Researcher: The target is a STAS/SEC14 domain-containing protein from Hymenobacteraceae: MIERDLLESQLQLTYRKDLDVLFLRWFKVPDSEGLRQGYMKALELAEEVGGSYWMFDLRSRGKVSEQDETWLLEEYFPMVEERLGQQNYFANLVMPSHYNYIEDSFGFEYLINLGKLTQLAVFTSEQEAVAWLLKSRADR

The starting antibody Fv, numbered sequentially along each chain, is: VH: EVQLVQSGAEVKKPGSSVKVSCKASGRTGTFYYIHWVRQAPGQGLEWIGEILPFNDETNYNQKFKDRATLTVDKSTSTAYMELSSLRSEDTAVYYCARNVGPIFGYNALGIWGQGTLVTVSS VL: DIQMTQSPSSVSASVGDRVTITCKASQGVRDRLAWYQQKPGKSPKLLIYAGNNLHSGVPSRFSDSGSGTDFTLTISSLQPEDFATYFCQQRRRRPFTFGGGTKVEIK

Here is the predicted structure of the unmutated complex.
């Protein structure tokens, strides 16, 4: 297991080798600089371990600014796809109120292909999020 | 920073079609829904539909589903709304508008085009 | 479709008055409500969305209260630039329907 505490980003990075899952766990909302730095450090770790299965624990981070959300969708995820060059699965673990917001925006179709090699899903249960990642690996 | 600039006013005959353009004049990306809303003279606002440029996903108000077509040309960052079989009650200002945030962000209409007056008269 | 009933249809007020505008949804919309201001000949402008989030540049005299089906926009001390028409919009279920509008006029 590899673990890194990124205090400036309010983020703990954990790679569990037994699961082959990269966990990003926020313990509170960071500022924009800390947020983006945390995501970049996570990409560096994913490159190091060859990771393809990500769990984002957003329950204590919550929703981010529209500028940062735009950066994630338009710049960060494309960069991950380009630099890793392999299919990636991102499970997003959110509070129920955040889930309801996403549901109201998309209805119940919350699974999104953000590119050729990027699949993203949203959960309110960590057990279901991890199960989805393990199933995605098994079905590969 | 992002502005939505619409095509000019149009005068149309009943039974014809109109196609209104909406060009983004900045970097808007493909994950923001573009909405179309109209306003008849002296009336309120009416939602026509939306399109997501990333994958061309469209959702229509059922009232317009058989007559409205929403499209996007991603190479020019231009959205289009085409309304066919025009009637006098389709006389309105047609607006394009964009959500404040991308698909996982806030879903209120934060950026509006200037509006396009479409007049349907014989 | 969720029907949005907005009242009053118009209000005459003086500078400095407290103005309230109500919006009622035919079904619950949680906090998925937005308020817009529109001046004659202009596009609508977003004021408030999603549970009292003031859009950038909107003065603090504007506030929203309510949830579910009943919402109120309040202008705590009316200013000359606030004479306009105001619309609510629910953003929970497609089609994203608007209220009929409230015109705020100089008394």
């Amino acid at each position: 297991m590899i673990e890194r505490d990124l205090l400036e980003s309010q983020l703990q990075l954990t790679y569990r080798k037994d699961l082959d899952v990269l966990f990003l766990r926020w313990f509170k909302v960071p500022d924009s600089e800390g947020l983006r730095q945390g995501y970049m450090k996570a990409l560096e770790l994913a490159e190091e371990v060859g990771g393809s299965y990500w769990m984002f624990d957003l329950r204590s981070r919550g929703k981010v600014s529209e500028q940062d959300e735009t950066w994630l969708l338009e710049e960060y995820f494309p960069m991950v796809e380009e630099r890793l060059g392999q299919q990636n699965y991102f499970a997003n673990l959110v509070m129920p109120s955040h889930y309801n917001y996403i549901e109201d925006s998309f209805g119940f179709e919350y699974l999104i292909n953000l590119g050729k090699l990027t699949q993203l899903a949203v959960f309110t249960s960590e057990q279901e999020a991890v199960a989805w990642l393990l199933k995605s690996r098994a079905d590969r | 920073e992002v502005q939505l600039v619409q095509s000019g006013a149009e005068v149309k005959k009943p039974g014809s079609s109109v196609k209104v353009s909406c060009k983004a004049s900045g970097r808007t990306g493909t994950f923001y829904y573009i909405h179309w809303v109209r306003q008849a003279p002296g009336q309120g606002l009416e939602w026509i539909g939306e399109i997501l440029p990333f994958n061309d996903e469209t959702n229509y108000n059922q009232k317009f589903k058989d007559r409205a077509t929403l499209t996007v040309d991603k190479s020019t960052s231009t959205a289009y709304m085409e309304l066919s079989s025009l009637r006098s009650e389709d006389t309105a200002v047609y607006y394009c508008a964009r959500n404040v945030g991308p698909i996982f962000g806030y879903n209120a209409l934060g950026i509006w085009g200037q509006g396009t007056l479409v007049t349907v008269s014989s | 479709d969720i029907q949005m009933t907005q009242s009053p249809s118009s209000v005459s007020a003086s500078v400095g008055d407290r103005v309230t505008i109500t919006c009622k949804a035919s079904q619950g919309v949680r906090d998925r409500l937005a308020w817009y201001q529109q001046k004659p000949g202009k596009s609508p402008k977003l004021l408030i969305y999603a549970g009292n989030n003031l859009h950038s540049g909107v003065p603090s005299r504007f506030s929203d209260s309510g949830s579910g089906t009943d919402f109120t926009l309040t202008i705590s001390s009316l200013q000359p630039e606030d004479f306009a028409t105001y619309f609510c919009q629910q953003r929970r279920r497609r089609p994203f329907t608007f209220g009929g509008g409230t015109k705020v006029e100089i008394k």

Modeller: Every structure here is predicted, and every binding outcome is computed from those structures rather than measured.

Researcher: What does the first trial, L:R32L in the light chain's CDR-L1, do?

Modeller: Predicted affinity decreases. L:Arg32 lies against target Tyr101 and forms a salt bridge with target Asp104. Leucine can pack but cannot pair with a charge, which may explain the loss, although the variant has no reliable pose to inspect. The starting design remains the incumbent.

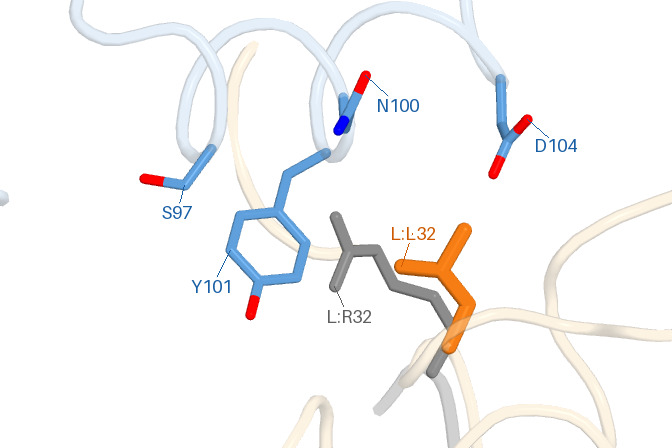
L:R32L beside target Asn100, Tyr101 and Asp104, with the old side chain gray, the new one orange and target residues blue. The close-ups each come from a single predicted structure, whose polar contacts are dashed; a bond that most other predictions lack is treated as absent in the text.

Researcher: What about H:I103L+H:F104W, in the heavy chain's CDR-H3?

Modeller: The pair decreases predicted affinity. H:Ile103 rests on target Phe106, while H:Phe104 meets target Leu73, Ile102 and Ile112. Both replacements are hydrophobic, so the difficulty may be shape: a shifted branch and a larger ring. The variant's placement is uncertain, and neither mutation can be blamed alone.

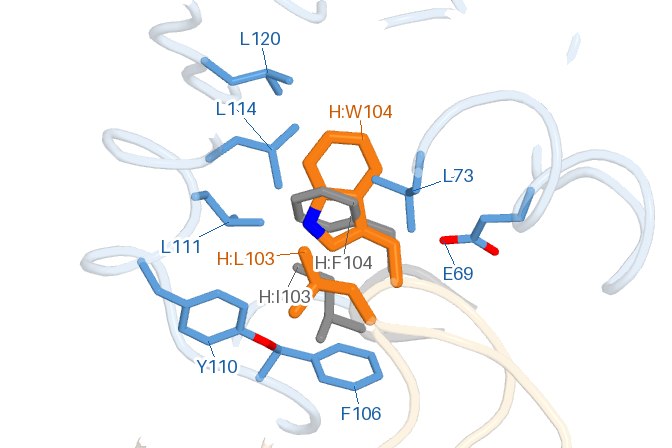
H:I103L+H:F104W among target residues including Glu69, Leu73, Phe106 and Leu114.

Researcher: And H:Y106W+L:R30H, spanning CDR-H3 and CDR-L1?

Modeller: Again, predicted affinity decreases. H:Tyr106 contacts target Lys63 and hydrogen-bonds through its backbone to target Tyr101. L:Arg30 touches target Asn100 and pairs with target Asp104. Histidine, shorter and mostly neutral, would probably give up that salt bridge. Without a dependable pose, the part played by the bulkier tryptophan is unclear.

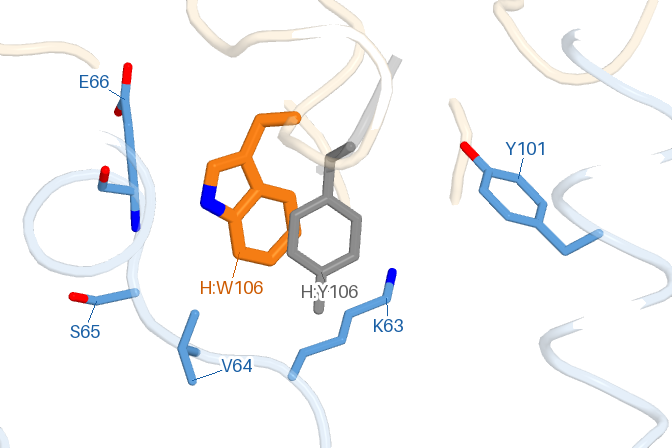
H:Y106W with target Lys63, Glu66 and Tyr101.

Researcher: How does H:N107S in CDR-H3 fare?

Modeller: It brings a decrease in predicted affinity. H:Asn107 makes a backbone hydrogen bond to target Tyr101, which serine could in principle keep. The variant cannot be placed with confidence, and the contacts do not explain the result.

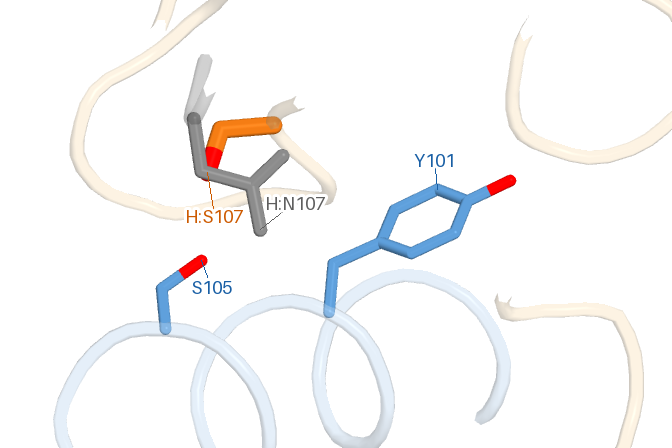
H:N107S near target Tyr101 and Ser105.

Researcher: What happens with H:I103V?

Modeller: Predicted affinity decreases, so the starting design is still the incumbent. Valine keeps isoleucine's branching but is one carbon smaller, and may reach target Phe106 less well. That is an inference from the old contact, since the new arrangement is unresolved.

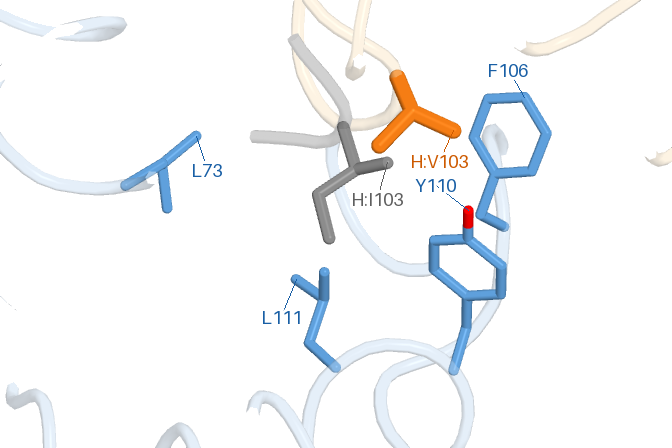
H:I103V with target Leu73, Phe106, Tyr110 and Leu111.

Researcher: And H:G105S, in the same loop?

Modeller: Predicted affinity increases greatly, and this becomes the incumbent. Glycine offers a backbone hydrogen bond to target Tyr101. Serine keeps it and bonds to target Glu69 through both backbone and side chain. Nearby, the H:Phe104 backbone also bonds to that glutamate and H:Pro102 gains contact with target Glu66, though H:Tyr33 loses its packing against target Phe106. A small hydroxyl suits a carboxylate partner, and the new network plausibly anchors the loop.

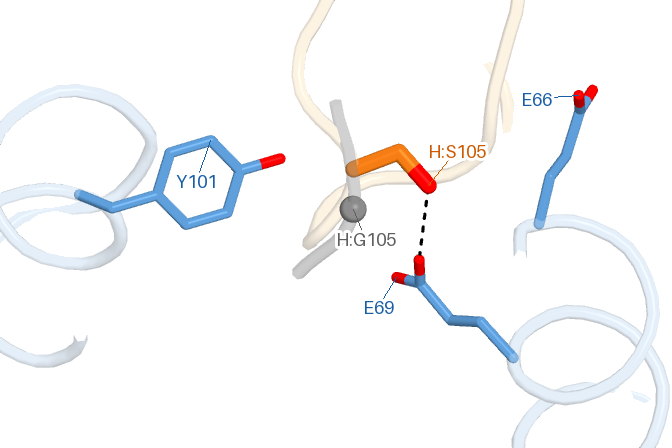
H:G105S beside target Glu66, Glu69 and Tyr101.

Researcher: With that serine carried forward, what does H:V100K do in CDR-H3?

Modeller: It sharply decreases predicted affinity. Valine only grazes target Glu66, and lysine does no more, despite its complementary charge. Meanwhile H:Phe31 loses its backbone bond to target Glu74, and H:Tyr106 its contact with target Lys63. The longer side chain may disturb the fit without earning a salt bridge in return.

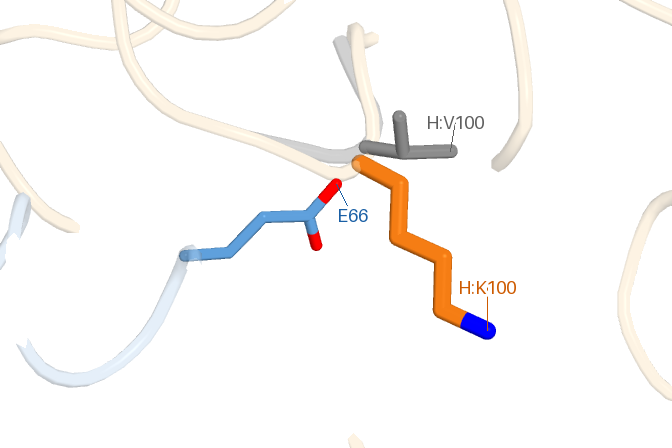
H:V100K and target Glu66.

Researcher: What about the combination H:V100K+H:Y106P?

Modeller: Predicted affinity increases, and both mutations join the incumbent. Where valine made only marginal contact, H:Lys100 now forms a salt bridge with target Glu66. H:Pro106 keeps tyrosine's packing against target Lys63 and Tyr101 but drops the backbone bond to the latter. H:Phe104 gains contact with target Ile102 and L:Arg32 bonds to the target Asn100 backbone, while H:Pro102 leaves target Leu73.

Proline restricts the backbone and may help aim the lysine. It makes the difference when lysine is present, but its effect alone is untested.

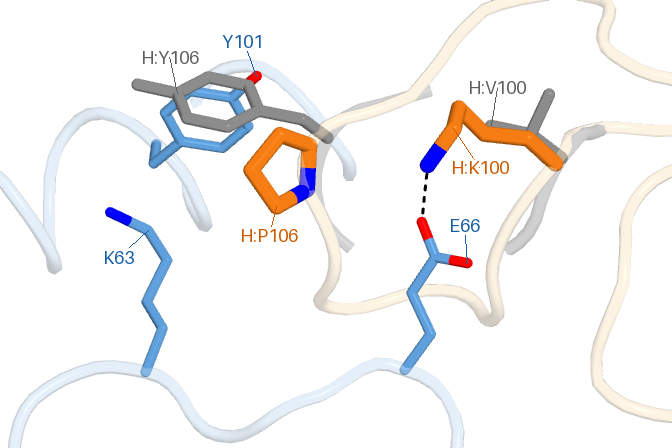
H:V100K+H:Y106P with target Lys63, Glu66 and Tyr101.

Researcher: Moving to CDR-H1, how does H:T30R+H:F31R compare?

Modeller: There is a large decrease in predicted affinity. The H:Thr30 backbone bonds to target Glu74, and H:Phe31 lies across target Leu73, Glu74 and Leu114. Arginines might seem suited to the glutamate, but the two leucines probably prefer a nonpolar ring. No trustworthy pose emerges, and this trial cannot separate the two mutations.

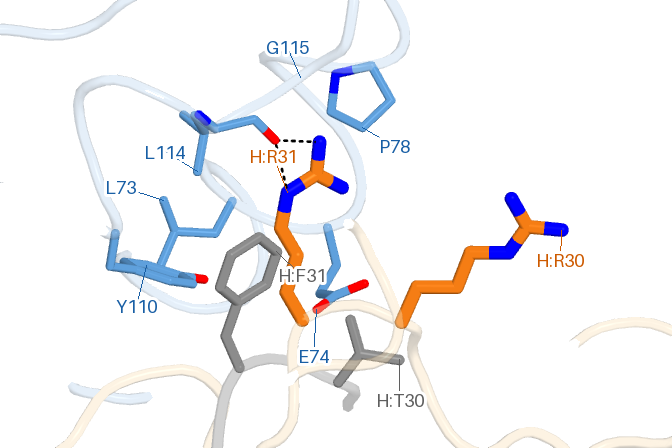
H:T30R+H:F31R near target Leu73, Glu74 and Leu114.

Researcher: And H:Y33F, also in CDR-H1?

Modeller: Predicted affinity is essentially unchanged, so the incumbent keeps tyrosine. That residue only brushes target Phe106, whereas phenylalanine, lacking the hydroxyl, packs against it. H:Phe104 also trades target Ile112 for Leu111. The hydroxyl seems dispensable, and the added contact brings no clear benefit.

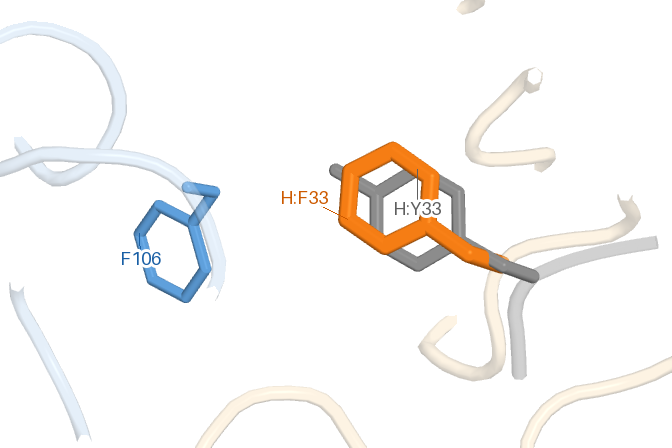
H:Y33F next to target Phe106.

Researcher: Back in CDR-L1, what comes of L:R30Y+L:R32N?

Modeller: Predicted affinity decreases steeply. Both arginines form salt bridges with target Asp104, and both bridges disappear. L:Tyr30 still lies against target Asn100, but L:Asn32 only skims target Asn100 and Tyr101, where arginine supplied a hydrogen bond and packing. New contacts from H:Phe104 to target Leu120 and L:Arg94 to target Ser105 apparently cannot compensate. This patch seems to favor long, positive side chains.

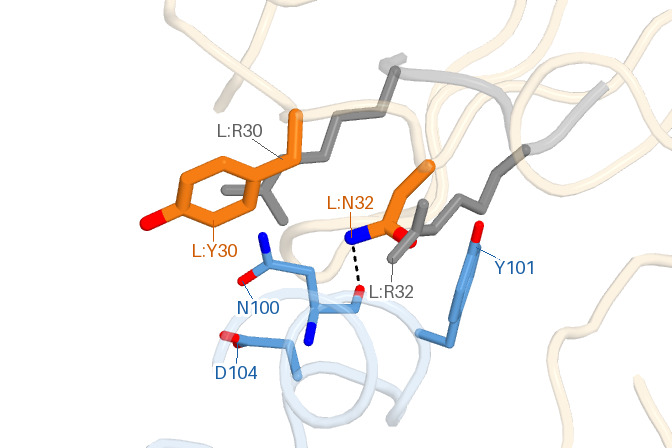
L:R30Y+L:R32N with target Asn100, Tyr101 and Asp104.

Researcher: What does L:R30H do by itself?

Modeller: It greatly decreases predicted affinity. Histidine loses the salt bridge to target Asp104 and scarcely reaches target Asn100, although H:Lys100 adds packing against target Glu66. This trial isolates L:Arg30, and suggests that its charge and reach matter even with other arginines nearby.

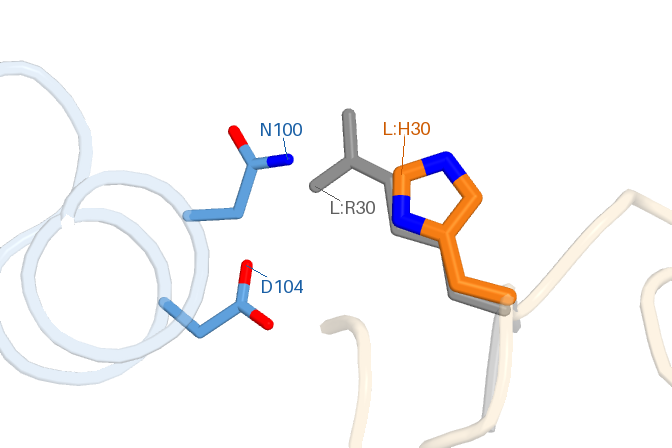
L:R30H beside target Asn100 and Asp104.

Researcher: How about L:R91S in CDR-L3?

Modeller: The result is a large increase in predicted affinity, giving a new incumbent. L:Arg91 has no consistent target contact, and serine only grazes target Asp104, so direct contacts do not explain it. Elsewhere, H:Thr30 adds a hydrogen bond to target Glu74, and the backbones of H:Phe104 and H:Ser105 bond to the target's own Ser105. H:Pro106 loses target Lys63, while L:Arg32 loses its bond to target Asn100 and its packing against target Tyr101. Removing a bulky charge from an arginine-rich loop may let neighboring loops settle differently.

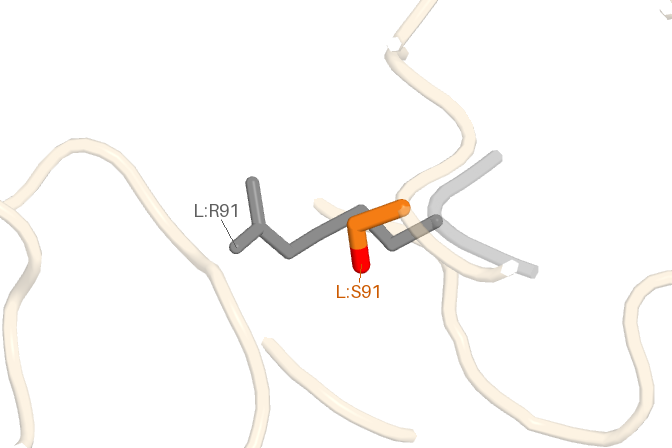
L:R91S, with no target residue close enough to be drawn.

Researcher: On that background, what does H:I103N do?

Modeller: Predicted affinity decreases markedly. Isoleucine still rests against target Phe106 in the incumbent. Asparagine is similar in size, but its polar amide is probably a poor partner for that hydrophobic surface. The prediction leaves the variant's position uncertain.

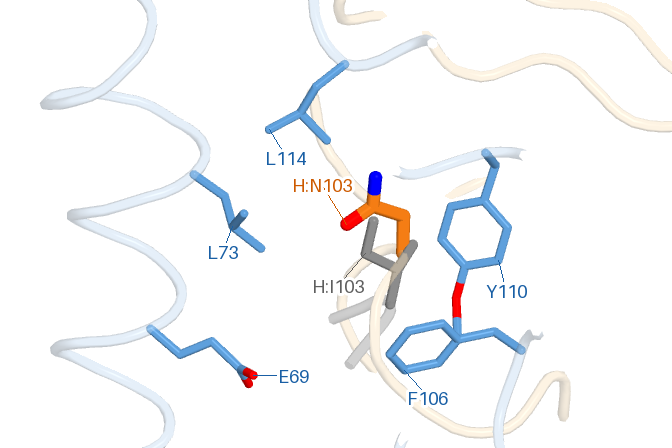
H:I103N among target Glu69, Leu73, Phe106, Tyr110 and Leu114.

Researcher: And H:N107V+L:R92Y, across CDR-H3 and CDR-L3?

Modeller: Together they cause a large decrease in predicted affinity. In the incumbent, H:Asn107 hydrogen-bonds to the backbone of target Ser105, and L:Arg92 both packs against and forms a salt bridge with target Asp104. Valine lacks the amide and tyrosine the charge. Either loss could matter, and there is no reliable pose to help distinguish them.

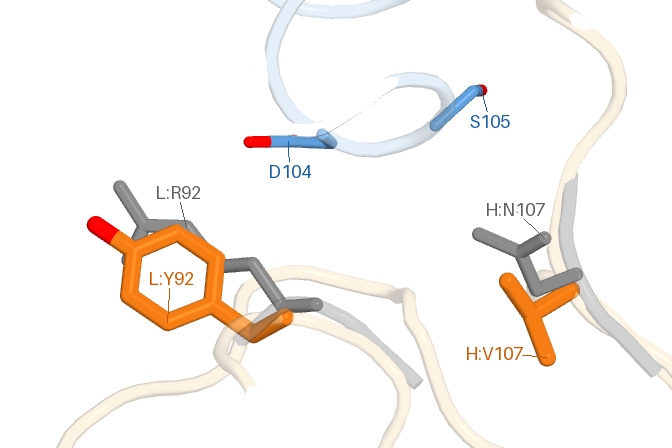
H:N107V+L:R92Y laid onto the earlier design's pose, with target Asp104 and Ser105.

Researcher: What is the effect of H:F31I?

Modeller: Predicted affinity decreases sharply. Isoleucine keeps contact with target Leu73 and Glu74 and adds target Thr70, but loses target Leu114 and the backbone bond to target Glu74. Further away, the H:Lys100 salt bridge disappears, as do bonds from H:Phe104 and H:Ser105 to target Glu69, though L:Arg32 regains packing against target Tyr101. The ring's reach may help seat the heavy chain so that CDR-H3 can make its polar contacts.

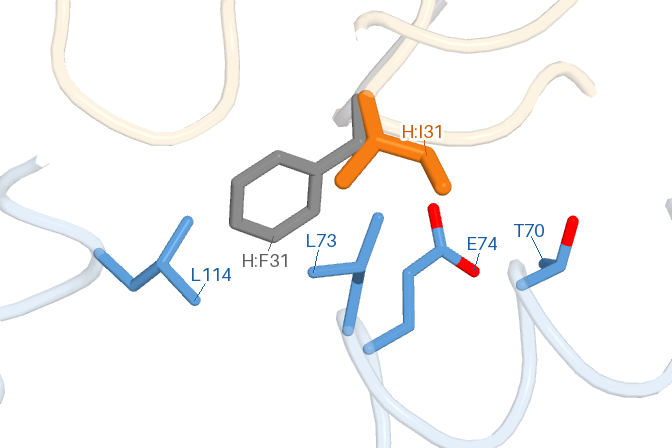
H:F31I with target Thr70, Leu73, Glu74 and Leu114.

Researcher: And H:I103Y?

Modeller: This strongly decreases predicted affinity. Tyrosine puts a large, polar-tipped ring where isoleucine meets target Phe106, and no convincing pose results. Since valine and asparagine also lose, as does leucine within a pair, the site probably needs isoleucine's shape as well as its hydrophobicity.

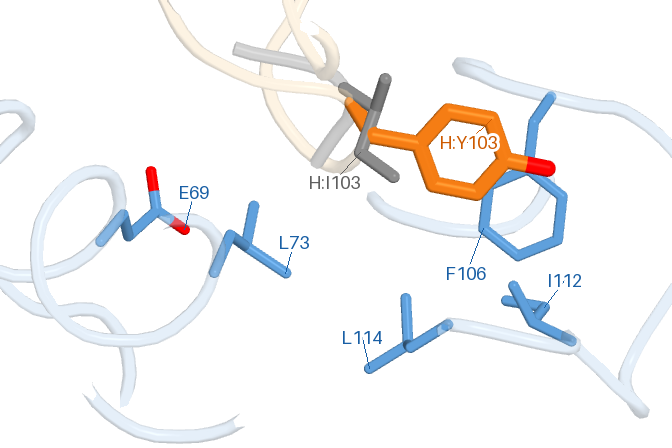
H:I103Y among target Glu69, Leu73, Phe106, Ile112 and Leu114.

Researcher: Which design ranks best overall?

Modeller: The one carrying H:V100K+H:G105S+H:Y106P+L:R91S. Its predicted affinity is far above that of the start, and its interface is modelled with confidence. Its sequence is: VH: EVQLVQSGAEVKKPGSSVKVSCKASGRTGTFYYIHWVRQAPGQGLEWIGEILPFNDETNYNQKFKDRATLTVDKSTSTAYMELSSLRSEDTAVYYCARNKGPIFSPNALGIWGQGTLVTVSS VL: DIQMTQSPSSVSASVGDRVTITCKASQGVRDRLAWYQQKPGKSPKLLIYAGNNLHSGVPSRFSDSGSGTDFTLTISSLQPEDFATYFCQQSRRRPFTFGGGTKVEIK

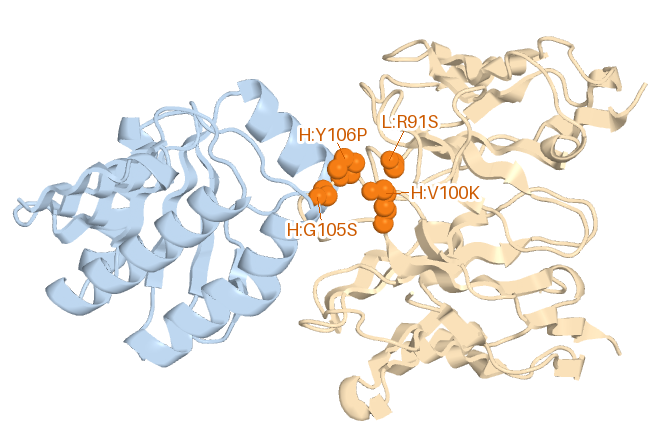
The whole final complex, with the target pale blue, the binder pale orange and side chains that differ from the start as orange spheres.

Researcher: So what does this target want from a binder?

Modeller: The predictions favor closely fitted hydrophobic side chains: H:Phe31 against target Leu73 and Leu114, H:Ile103 against target Phe106, and H:Phe104 among target Leu73, Ile102, Phe106 and Ile112, though H:Phe104 is only changed within a pair.

Along the target's acidic helical stretch, they favor a small hydrogen-bond donor, H:Ser105, for target Glu69, and H:Lys100 for target Glu66, provided H:Pro106 accompanies it. Around target Asp104 they favor arginine at L:30 and L:32, and probably L:92, with a small serine at L:91 and asparagine retained at H:107.

They disfavor resizing H:Ile103 or making it polar, removing the H:Phe31 ring, and replacing the arginines that engage target Asp104. Positive charge appears useful where it can reach a partner, so avoid adding it merely because an acidic residue is nearby.